Designing a minibinder for Escherichia coli lysozyme

The starting design is a 91-residue minibinder that cannot be placed with confidence anywhere on its target, a lysozyme from Escherichia coli (possibly a single domain of it). All structures and outcomes here are computed predictions, plausible but untested by experiment.

Starting design: SRLEAFREIYGRFMLRLAESPDESRLSANRLIIIDRDRNGNVVYFFINPVPVRSERGRVVPVLPVRRVSEEEARRLAREGGVRVVDLRELQ

Target: ATKYKVHTDIAGVSTVCEGITGPDVIKGKTYTRSECDALLAKHIQVAKRVVDSKIKVAVPDTFRASMYSFTFNVGGGAYSGSTMLKLTNQGRLREACEQLYRWTYYR

Here is the predicted structure of the unmutated complex.
Amino acid sequence: ATKYKVHTDIAGVSTVCEGITGPDVIKGKTYTRSECDALLAKHIQVAKRVVDSKIKVAVPDTFRASMYSFTFNVGGGAYSGSTMLKLTNQGRLREACEQLYRWTYYR
Amino acid sequence: SRLEAFREIYGRFMLRLAESPDESRLSANRLIIIDRDRNGNVVYFFINPVPVRSERGRVVPVLPVRRVSEEEARRLAREGGVRVVDLRELQ
């Protein structure tokens, strides 16, 4: 079975699985796929709570899910200050989605 | 462009998964996306869909994505349950 080791990124941040950082990451621990999935579910709920607290207009569920995905992948701080969120709260949903273009490139 | 195609495929997966009423039946397997960066270098991404319940109660997928090496991509593909999407030929 695939094992996932904690690694340190160039900024010195301990990271594991699909980019999980913070106090859940135990240096020296090797994670299973099941453990990674549990961490993902937990951290995705964090991203969900950030998005749900910042969106002030009615949006389709698929749009909201896109924002959860974005926020999980780039971080709640980045979402909170983003043009994407500003456009969303102005009701300019198509333009907000187009902002994903700026954020789909590689680190 | 490749970025537009990537975004469209990503969006299509989100929409397809969001239409599923049962989170245990997510049709999007884990994905390896093969693409080129702005410099023409081949890059690999791994997407591992996770179902969540939205504000309105609908089950929708969240799509964690991370860059992986070619070696890791091959290893993940050997484990099964992974679909490979090659975007290098899109414009």
């Amino acid at each position: 079975a695939t094992k996932y080791k904690v690694h340190t990124d160039i900024a010195g941040v301990s990271t594991v699985c699909e980019g999980i950082t913070g106090p859940d990451v135990i240096k020296g621990k090797t994670y299973t796929r099941s453990e990674c999935d549990a961490l993902l579910a937990k951290h995705i709920q964090v991203a969900k709570r950030v998005v749900d607290s910042k969106i002030k207009v009615a949006v389709p569920d698929t749009f909201r899910a896109s924002m959860y995905s974005f926020t999980f992948n780039v971080g709640g701080g980045a979402y909170s200050g983003s043009t994407m969120l500003k456009l969303t709260n102005q009701g300019r949903l198509r333009e907000a989605c187009e902002q994903l273009y700026r954020w789909t490139y590689y680190r | 462009s490749r970025l537009e195609a990537f975004r469209e495929i990503y969006g299509r997966f989100m929409l397809r998964l969001a239409e599923s009423p049962d989170e245990s039946r997510l049709s999007a397997n884990r994905l390896i996306i093969i693409d080129r960066d702005r410099n023409g270098n081949v890059v690999y991404f791994f997407i591992n869909p996770v179902p969540v319940r939205s504000e309105r109660g609908r089950v929708v997928p969240v799509l964690p994505v991370r860059r992986v090496s070619e070696e890791e991509a091959r290893r993940l593909a050997r484990e099964g349950g992974v679909r490979v999407v090659d975007l290098r030929e899109l414009q």

Each candidate is made from the working design, the best one so far. Changed residues always belong to the binder, and their contact partners to the target.

What follows from lysine in place of Arg7 and leucine in place of Ile9?

Prediction: This candidate ranks higher and becomes the working design. The binder now has a defined position, where loop residue Lys7 lies against target Tyr101 and Thr104 and hydrogen-bonds to the Tyr101 backbone. Leu9, in the first helix, makes no lasting contact. Lysine's flexible stem and hydrogen-donating tip may suit this patch, but either change could be responsible.

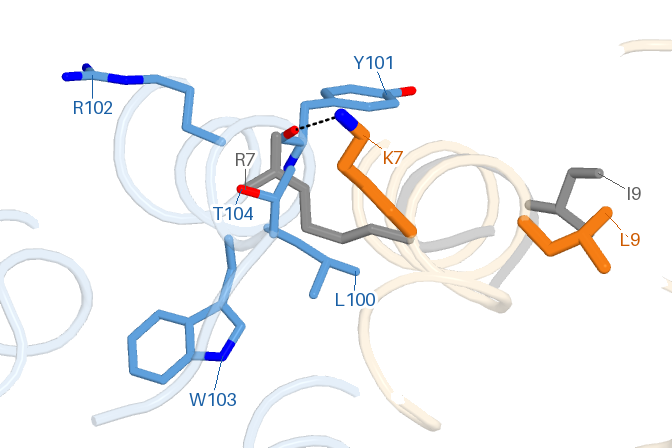
Lys7 and Leu9 with target Tyr101 and Thr104, the old binder overlaid on the new pose, with old side chains gray, new ones orange and target residues blue. These views use one predicted model apiece and draw its polar contacts as dashes; only those that persist from model to model count as bonds in the text.

How does the design fare with phenylalanine in place of Val60 and tryptophan in place of Arg75?

Prediction: The pair is predicted to be damaging. Val60, on the fourth strand, rests against target Ala65, while Arg75, in the second helix, grazes target Thr2 and Lys3. With both aromatic replacements the binder's placement becomes uncertain, and these contacts do not reveal why.

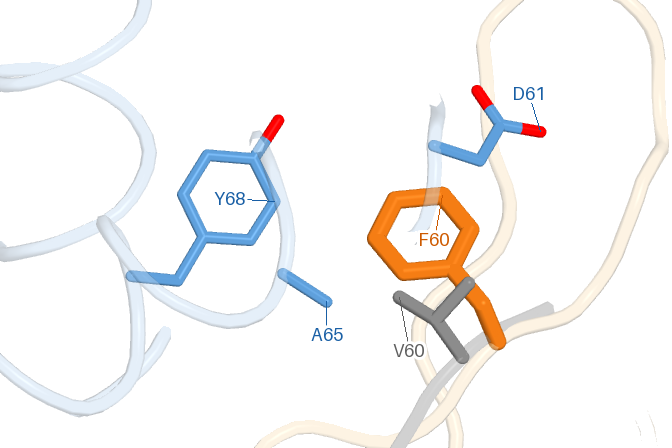
Phenylalanine in place of Val60, with target Asp61, Ala65 and Tyr68.

What about tryptophan in place of Met14 and valine in place of Arg38?

Prediction: It ranks lower. Met14 reaches from the first helix to target Leu100, whereas loop residue Arg38 has no regular partner. The candidate has no reliable pose, perhaps because a rigid ring cannot reproduce methionine's pliable fit.

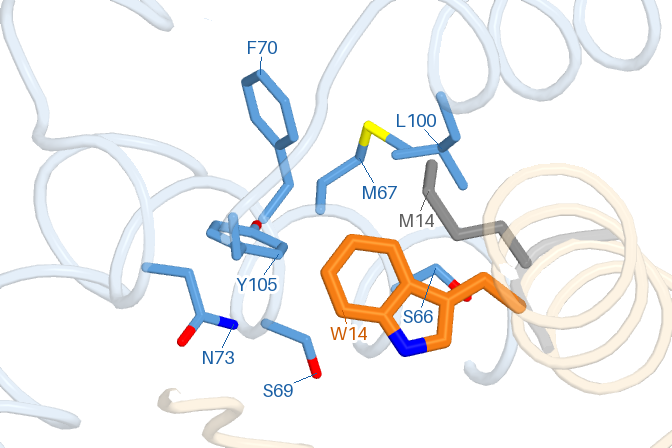
Tryptophan in place of Met14, with target Ser66, Phe70 and Leu100.

What happens with tryptophan in place of both Leu15 and Glu19, tyrosine in place of Val50 and asparagine in place of Arg56?

Prediction: Predicted binding is much weaker. In the working design's first helix, Leu15 brushes target Cys97 and Tyr101, and Glu19 forms a salt bridge with target Arg94. Strand residue Val50 meets target Ile44, while loop residue Arg56 contacts target Asp61 and hydrogen-bonds to the target's Val59 backbone. Losing a charge pair while adding bulky rings may explain why no clear pose remains.

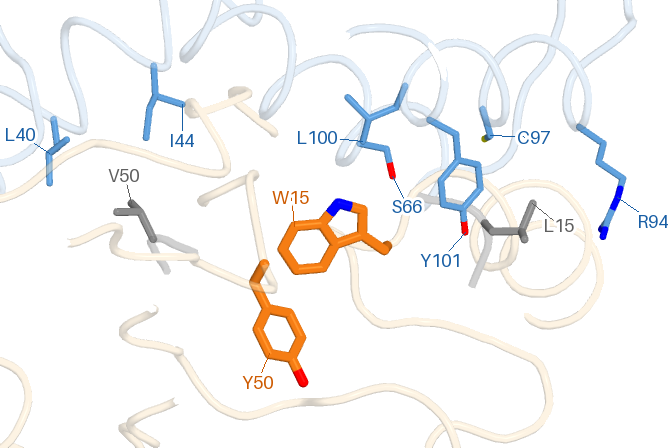
Tyr50 and Trp15 overlaid on the earlier pose, with target Ile44, Cys97 and Tyr101.

Where does a candidate with serine in place of Met14 and leucine in place of Pro61 rank?

Prediction: It ranks far lower, and its placement is unresolved. Pro61, on the fourth strand, only skims target Ala65 and Ser69. Small, polar serine is unlikely to replace Met14 against target Leu100. Larger and smaller replacements have now both lost, suggesting that methionine's fit matters, although neither is tested alone.

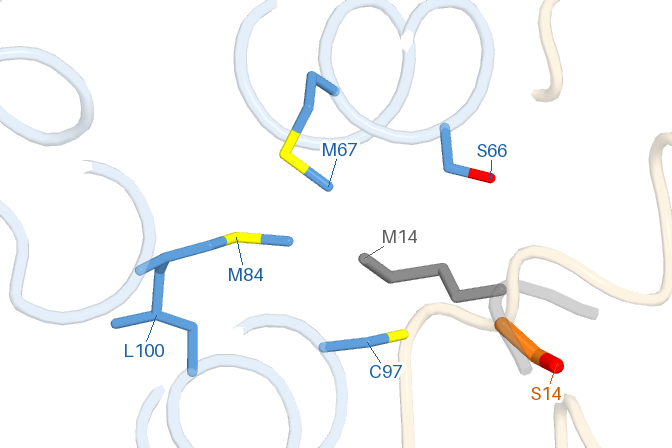
Serine in place of Met14, with target Ser66, Cys97 and Leu100.

What is the effect of glycine in place of Ala18 and threonine in place of Val62?

Prediction: Predicted binding is weaker. Ala18 sits against target Cys97, and strand residue Val62 among target Ile44, Tyr68 and Ser69. Glycine can loosen the first helix, and threonine brings a hydroxyl into a largely nonpolar patch. Either might account for the now uncertain pose.

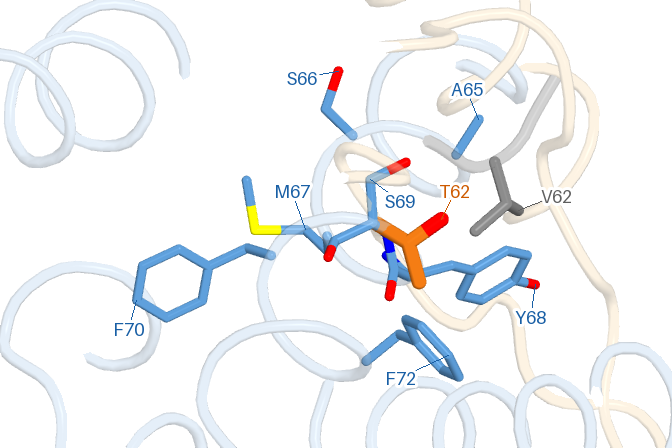
Threonine in place of Val62, overlaid on the earlier pose, with target Tyr68 and Ser69.

How do glutamine in place of Arg38 and proline in place of Glu72 perform?

Prediction: This candidate ranks lower and lacks a dependable pose. Neither original residue consistently touches the target, so contacts offer no explanation. Proline may disturb the second helix, where Glu72 sits.

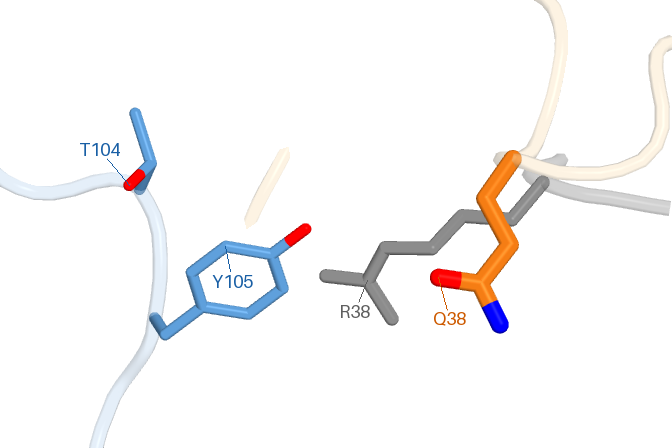
Glutamine in place of Arg38, overlaid on the earlier pose, with target Thr104 and Tyr105.

What comes of histidine in place of Ser20 and alanine in place of Glu79?

Prediction: Together they are predicted to be very damaging. Loop residue Ser20 lightly touches target Thr62, and Glu79, in the second helix, hydrogen-bonds to target Thr2. Alanine's side chain cannot make such a bond and histidine needs more room, possible reasons why the binder's position becomes unclear.

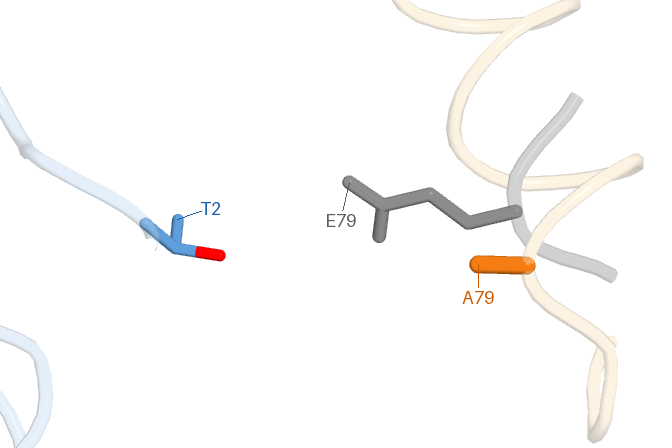
Alanine in place of Glu79, with target Thr2.

What about alanine in place of Val62 and leucine in place of Glu79?

Prediction: It ranks far lower, with no trustworthy pose. Alanine probably underfills the space by target Ile44 and Tyr68, while leucine lacks glutamate's means of bonding to target Thr2. Both positions appear in earlier losses, but their separate effects remain unknown.

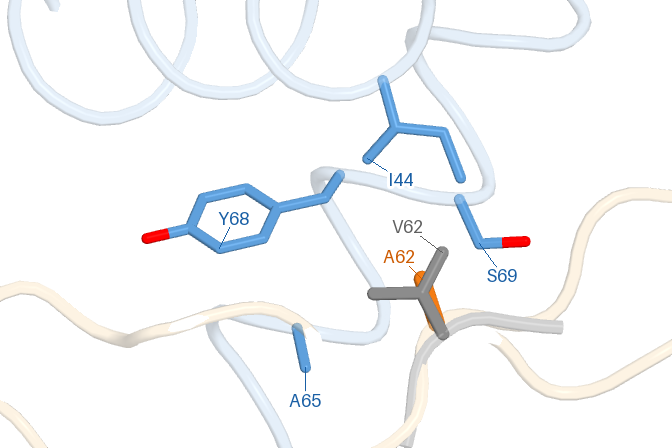
Alanine in place of Val62, with target Ile44, Tyr68 and Ser69.

How does the design respond to glutamate in place of Arg12 and tryptophan in place of Leu63?

Prediction: Predicted binding is much weaker. Arg12, in the first helix, has no stable partner, but the backbone of loop residue Leu63 hydrogen-bonds to target Ser69 and Asn73. A different side chain could shift that backbone, though the candidate's pose is too uncertain to tell.

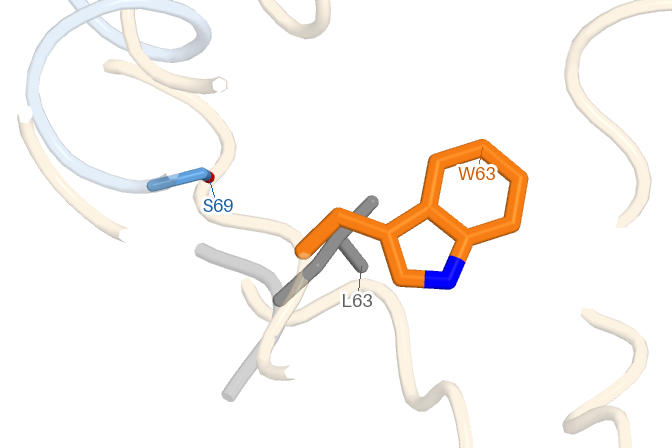
Tryptophan in place of Leu63, overlaid on the earlier pose, with target Ser69.

What follows from valine in place of Arg12, tyrosine in place of both Pro21 and Val60, and threonine in place of Leu63?

Prediction: The set is predicted to be severely damaging, leaving no convincing placement. Besides altering Arg12, it enlarges Val60 beside target Ala65 and replaces a loop proline that grazes target Thr62. It also changes Leu63 again, so leucine may help position the backbone bonds to target Ser69 and Asn73.

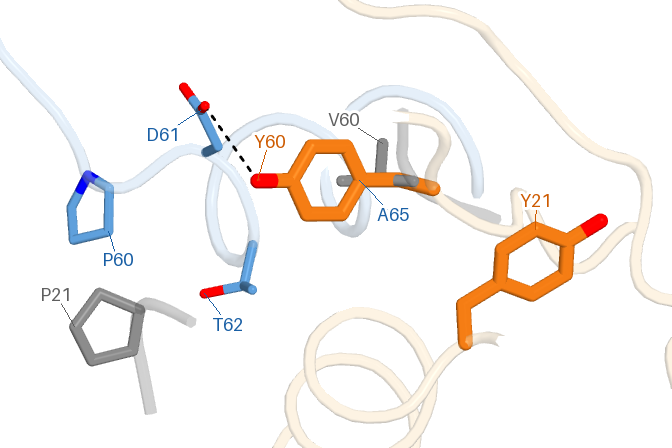
Tyrosine in place of Val60 and Pro21, with target Asp61, Thr62 and Ala65.

Where do valine in place of Arg12 and isoleucine in place of Val52 leave the design?

Prediction: It ranks far lower and cannot be reliably placed. Val52, on the third strand, lies against target Lys48 and Tyr68. Isoleucine might crowd them, or the helix might need Arg12 despite its lack of a regular contact, since every candidate replacing it so far has lost.

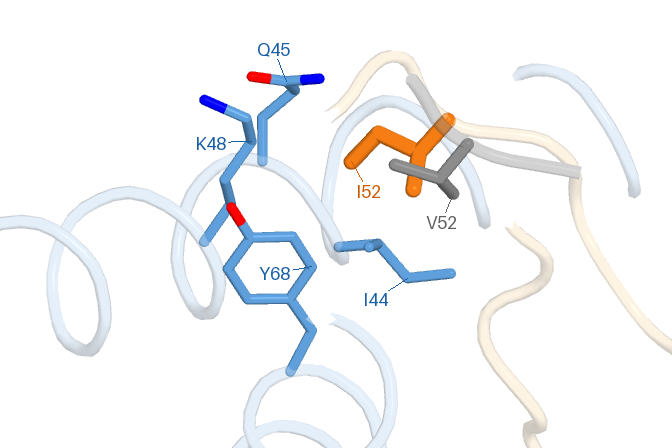
Isoleucine in place of Val52, with target Lys48 and Tyr68.

What happens with proline in place of Lys7, leucine in place of Phe13, phenylalanine in place of Val60 and tryptophan in place of Arg75?

Prediction: Predicted binding is much stronger, and all four changes enter the working design. Phe60 keeps the contact with target Ala65 and extends to Asp61 and Thr62. Trp75 rests on target Thr2 and hydrogen-bonds to it. Pro7 gives up lysine's hold on target Tyr101 and merely brushes Thr104, while Leu13 in the first helix, like its predecessor, has no consistent partner.

Elsewhere, binder Ala5 gains contact with target Tyr105, and binder Phe6 settles against target Trp103 with a hydrogen bond between their backbones. Binder Glu55 and Arg56 let go of target Arg64, Val59 and Asp61. Because Phe60 and Trp75 lost as a pair on the same background, Pro7, Leu13 or both make the difference, perhaps through proline reshaping the opening loop.

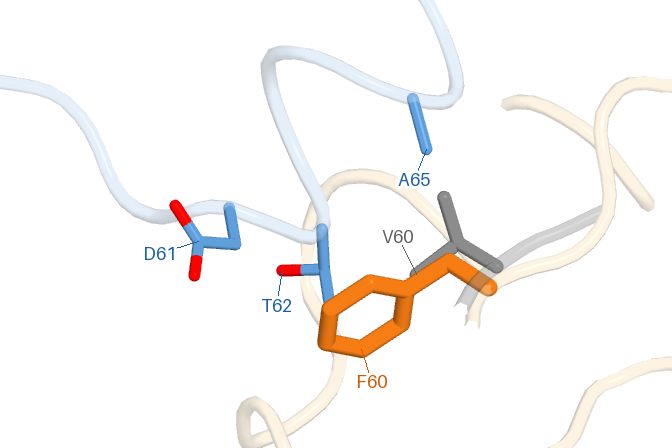
Phenylalanine in place of Val60, with target Asp61, Thr62 and Ala65.

What is the effect of threonine in place of Leu17 and lysine in place of Asp22?

Prediction: The candidate ranks far lower and sits differently. Leu17, in the first helix, lies against target Thr62, Ala65 and Ser66, its backbone bonding to Thr62, whereas Thr17 holds no lasting contact. Loop residue Asp22 hydrogen-bonds to the backbone of target Asp61 and Thr62, but Lys22 only skims target Tyr105. These losses apparently outweigh any relief of the repulsion between binder Asp22 and target Asp61.

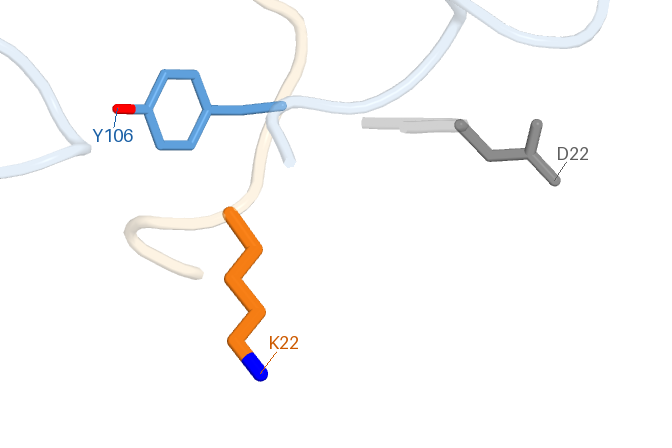
Lysine in place of Asp22, the old binder overlaid on the new pose, with target Tyr106.

How do tryptophan in place of Phe45 and leucine in place of Phe60 perform?

Prediction: The pair is predicted to be advantageous and joins the working design. Trp45, on the second strand, reaches target Tyr105, where the smaller phenylalanine has no steady hold. Leu60 retains target Asp61, Thr62 and Ala65, so those contacts need no ring. Binder Leu3 also gains packing and a backbone hydrogen bond with target Asn73. Neither change can be credited alone.

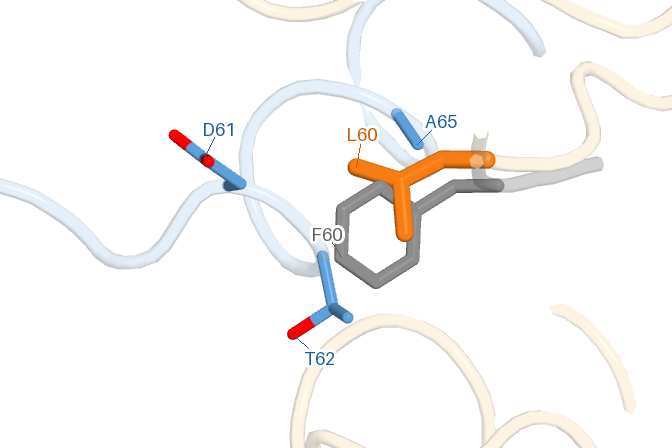
Leucine in place of Phe60, with target Asp61, Thr62 and Ala65.

What comes of methionine in place of Leu3 and tyrosine in place of Phe6?

Prediction: These loop changes are predicted to be tolerated, ranking about level, so the working design stands. Tyr6 keeps phenylalanine's contacts, adding target Val74 and a hydrogen bond to the target's Leu100 backbone. Met3 still touches target Asn73 but loses the backbone bond, and binder Val52 leaves target Lys48. The gains and losses may cancel.

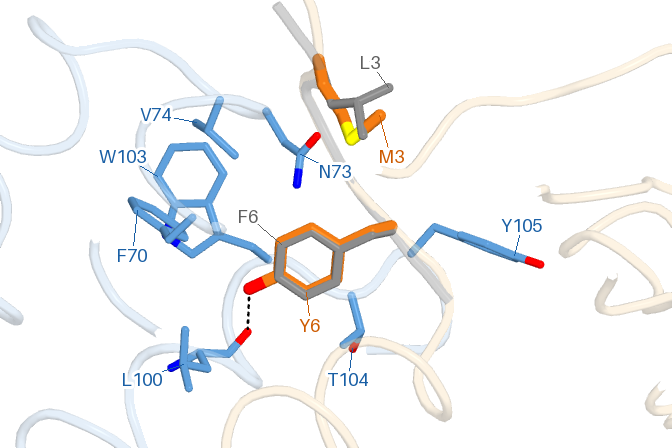
Tyr6 and Met3, with target Asn73, Val74, Leu100 and Trp103.

What about phenylalanine in place of Arg12 and lysine in place of Arg36?

Prediction: Predicted binding is weaker. Arg12 by now rests on target Tyr101, a contact Phe12 does not keep. The backbone of Arg36, on the first strand, hydrogen-bonds to target Tyr106, while Lys36 just grazes target Tyr105 and Arg107. Binder Pro7, Asp35 and Trp45 all lose target Tyr105, probably outweighing a new contact between binder Phe46 and target Glu18.

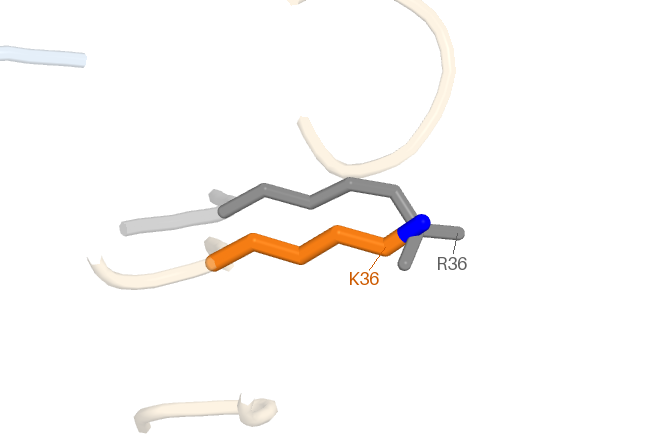
Lysine in place of Arg36, with no target residue near enough to draw.

The best design overall therefore carries Pro7, Leu9, Leu13, Trp45, Leu60 and Trp75. It ranks far higher than the start and has a confidently predicted interface.

Final design: SRLEAFPELYGRLMLRLAESPDESRLSANRLIIIDRDRNGNVVYWFINPVPVRSERGRVLPVLPVRRVSEEEARWLAREGGVRVVDLRELQ

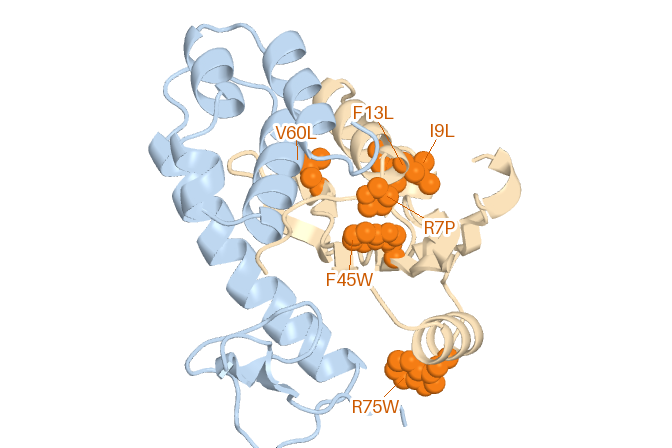
The whole final complex, with the target pale blue, the binder pale orange and side chains that differ from the start as orange spheres.

The predictions favor nonpolar side chains against the target's helices. Binder Met14, Leu15, Leu17 and Ala18 cover target Phe63, Ala65, Phe70, Leu100 and Tyr101, while binder Val50, Val52, Leu60 and Val62 meet target Ile44, Lys48, Ala65 and Tyr68. Rings appear to suit the target's loops: binder Phe6, Pro7 and Trp45 around target Trp103 to Tyr105, and binder Trp75 at target Thr2 and Tyr4. The favored design also keeps salt bridges from binder Glu19, Arg30 and Arg66 to target Arg94, Asp37 and Glu18 respectively, and backbone hydrogen bonds to target Thr62, Ser69, Asn73 and Tyr106.

The predictions argue against small or polar replacements at binder positions 14, 17 and 62, proline at position 72, and replacing binder Arg12, Leu63 or Glu79. Each caution comes from combined changes and is tentative, since a change that ranks lower in one combination can belong to a much better design in another.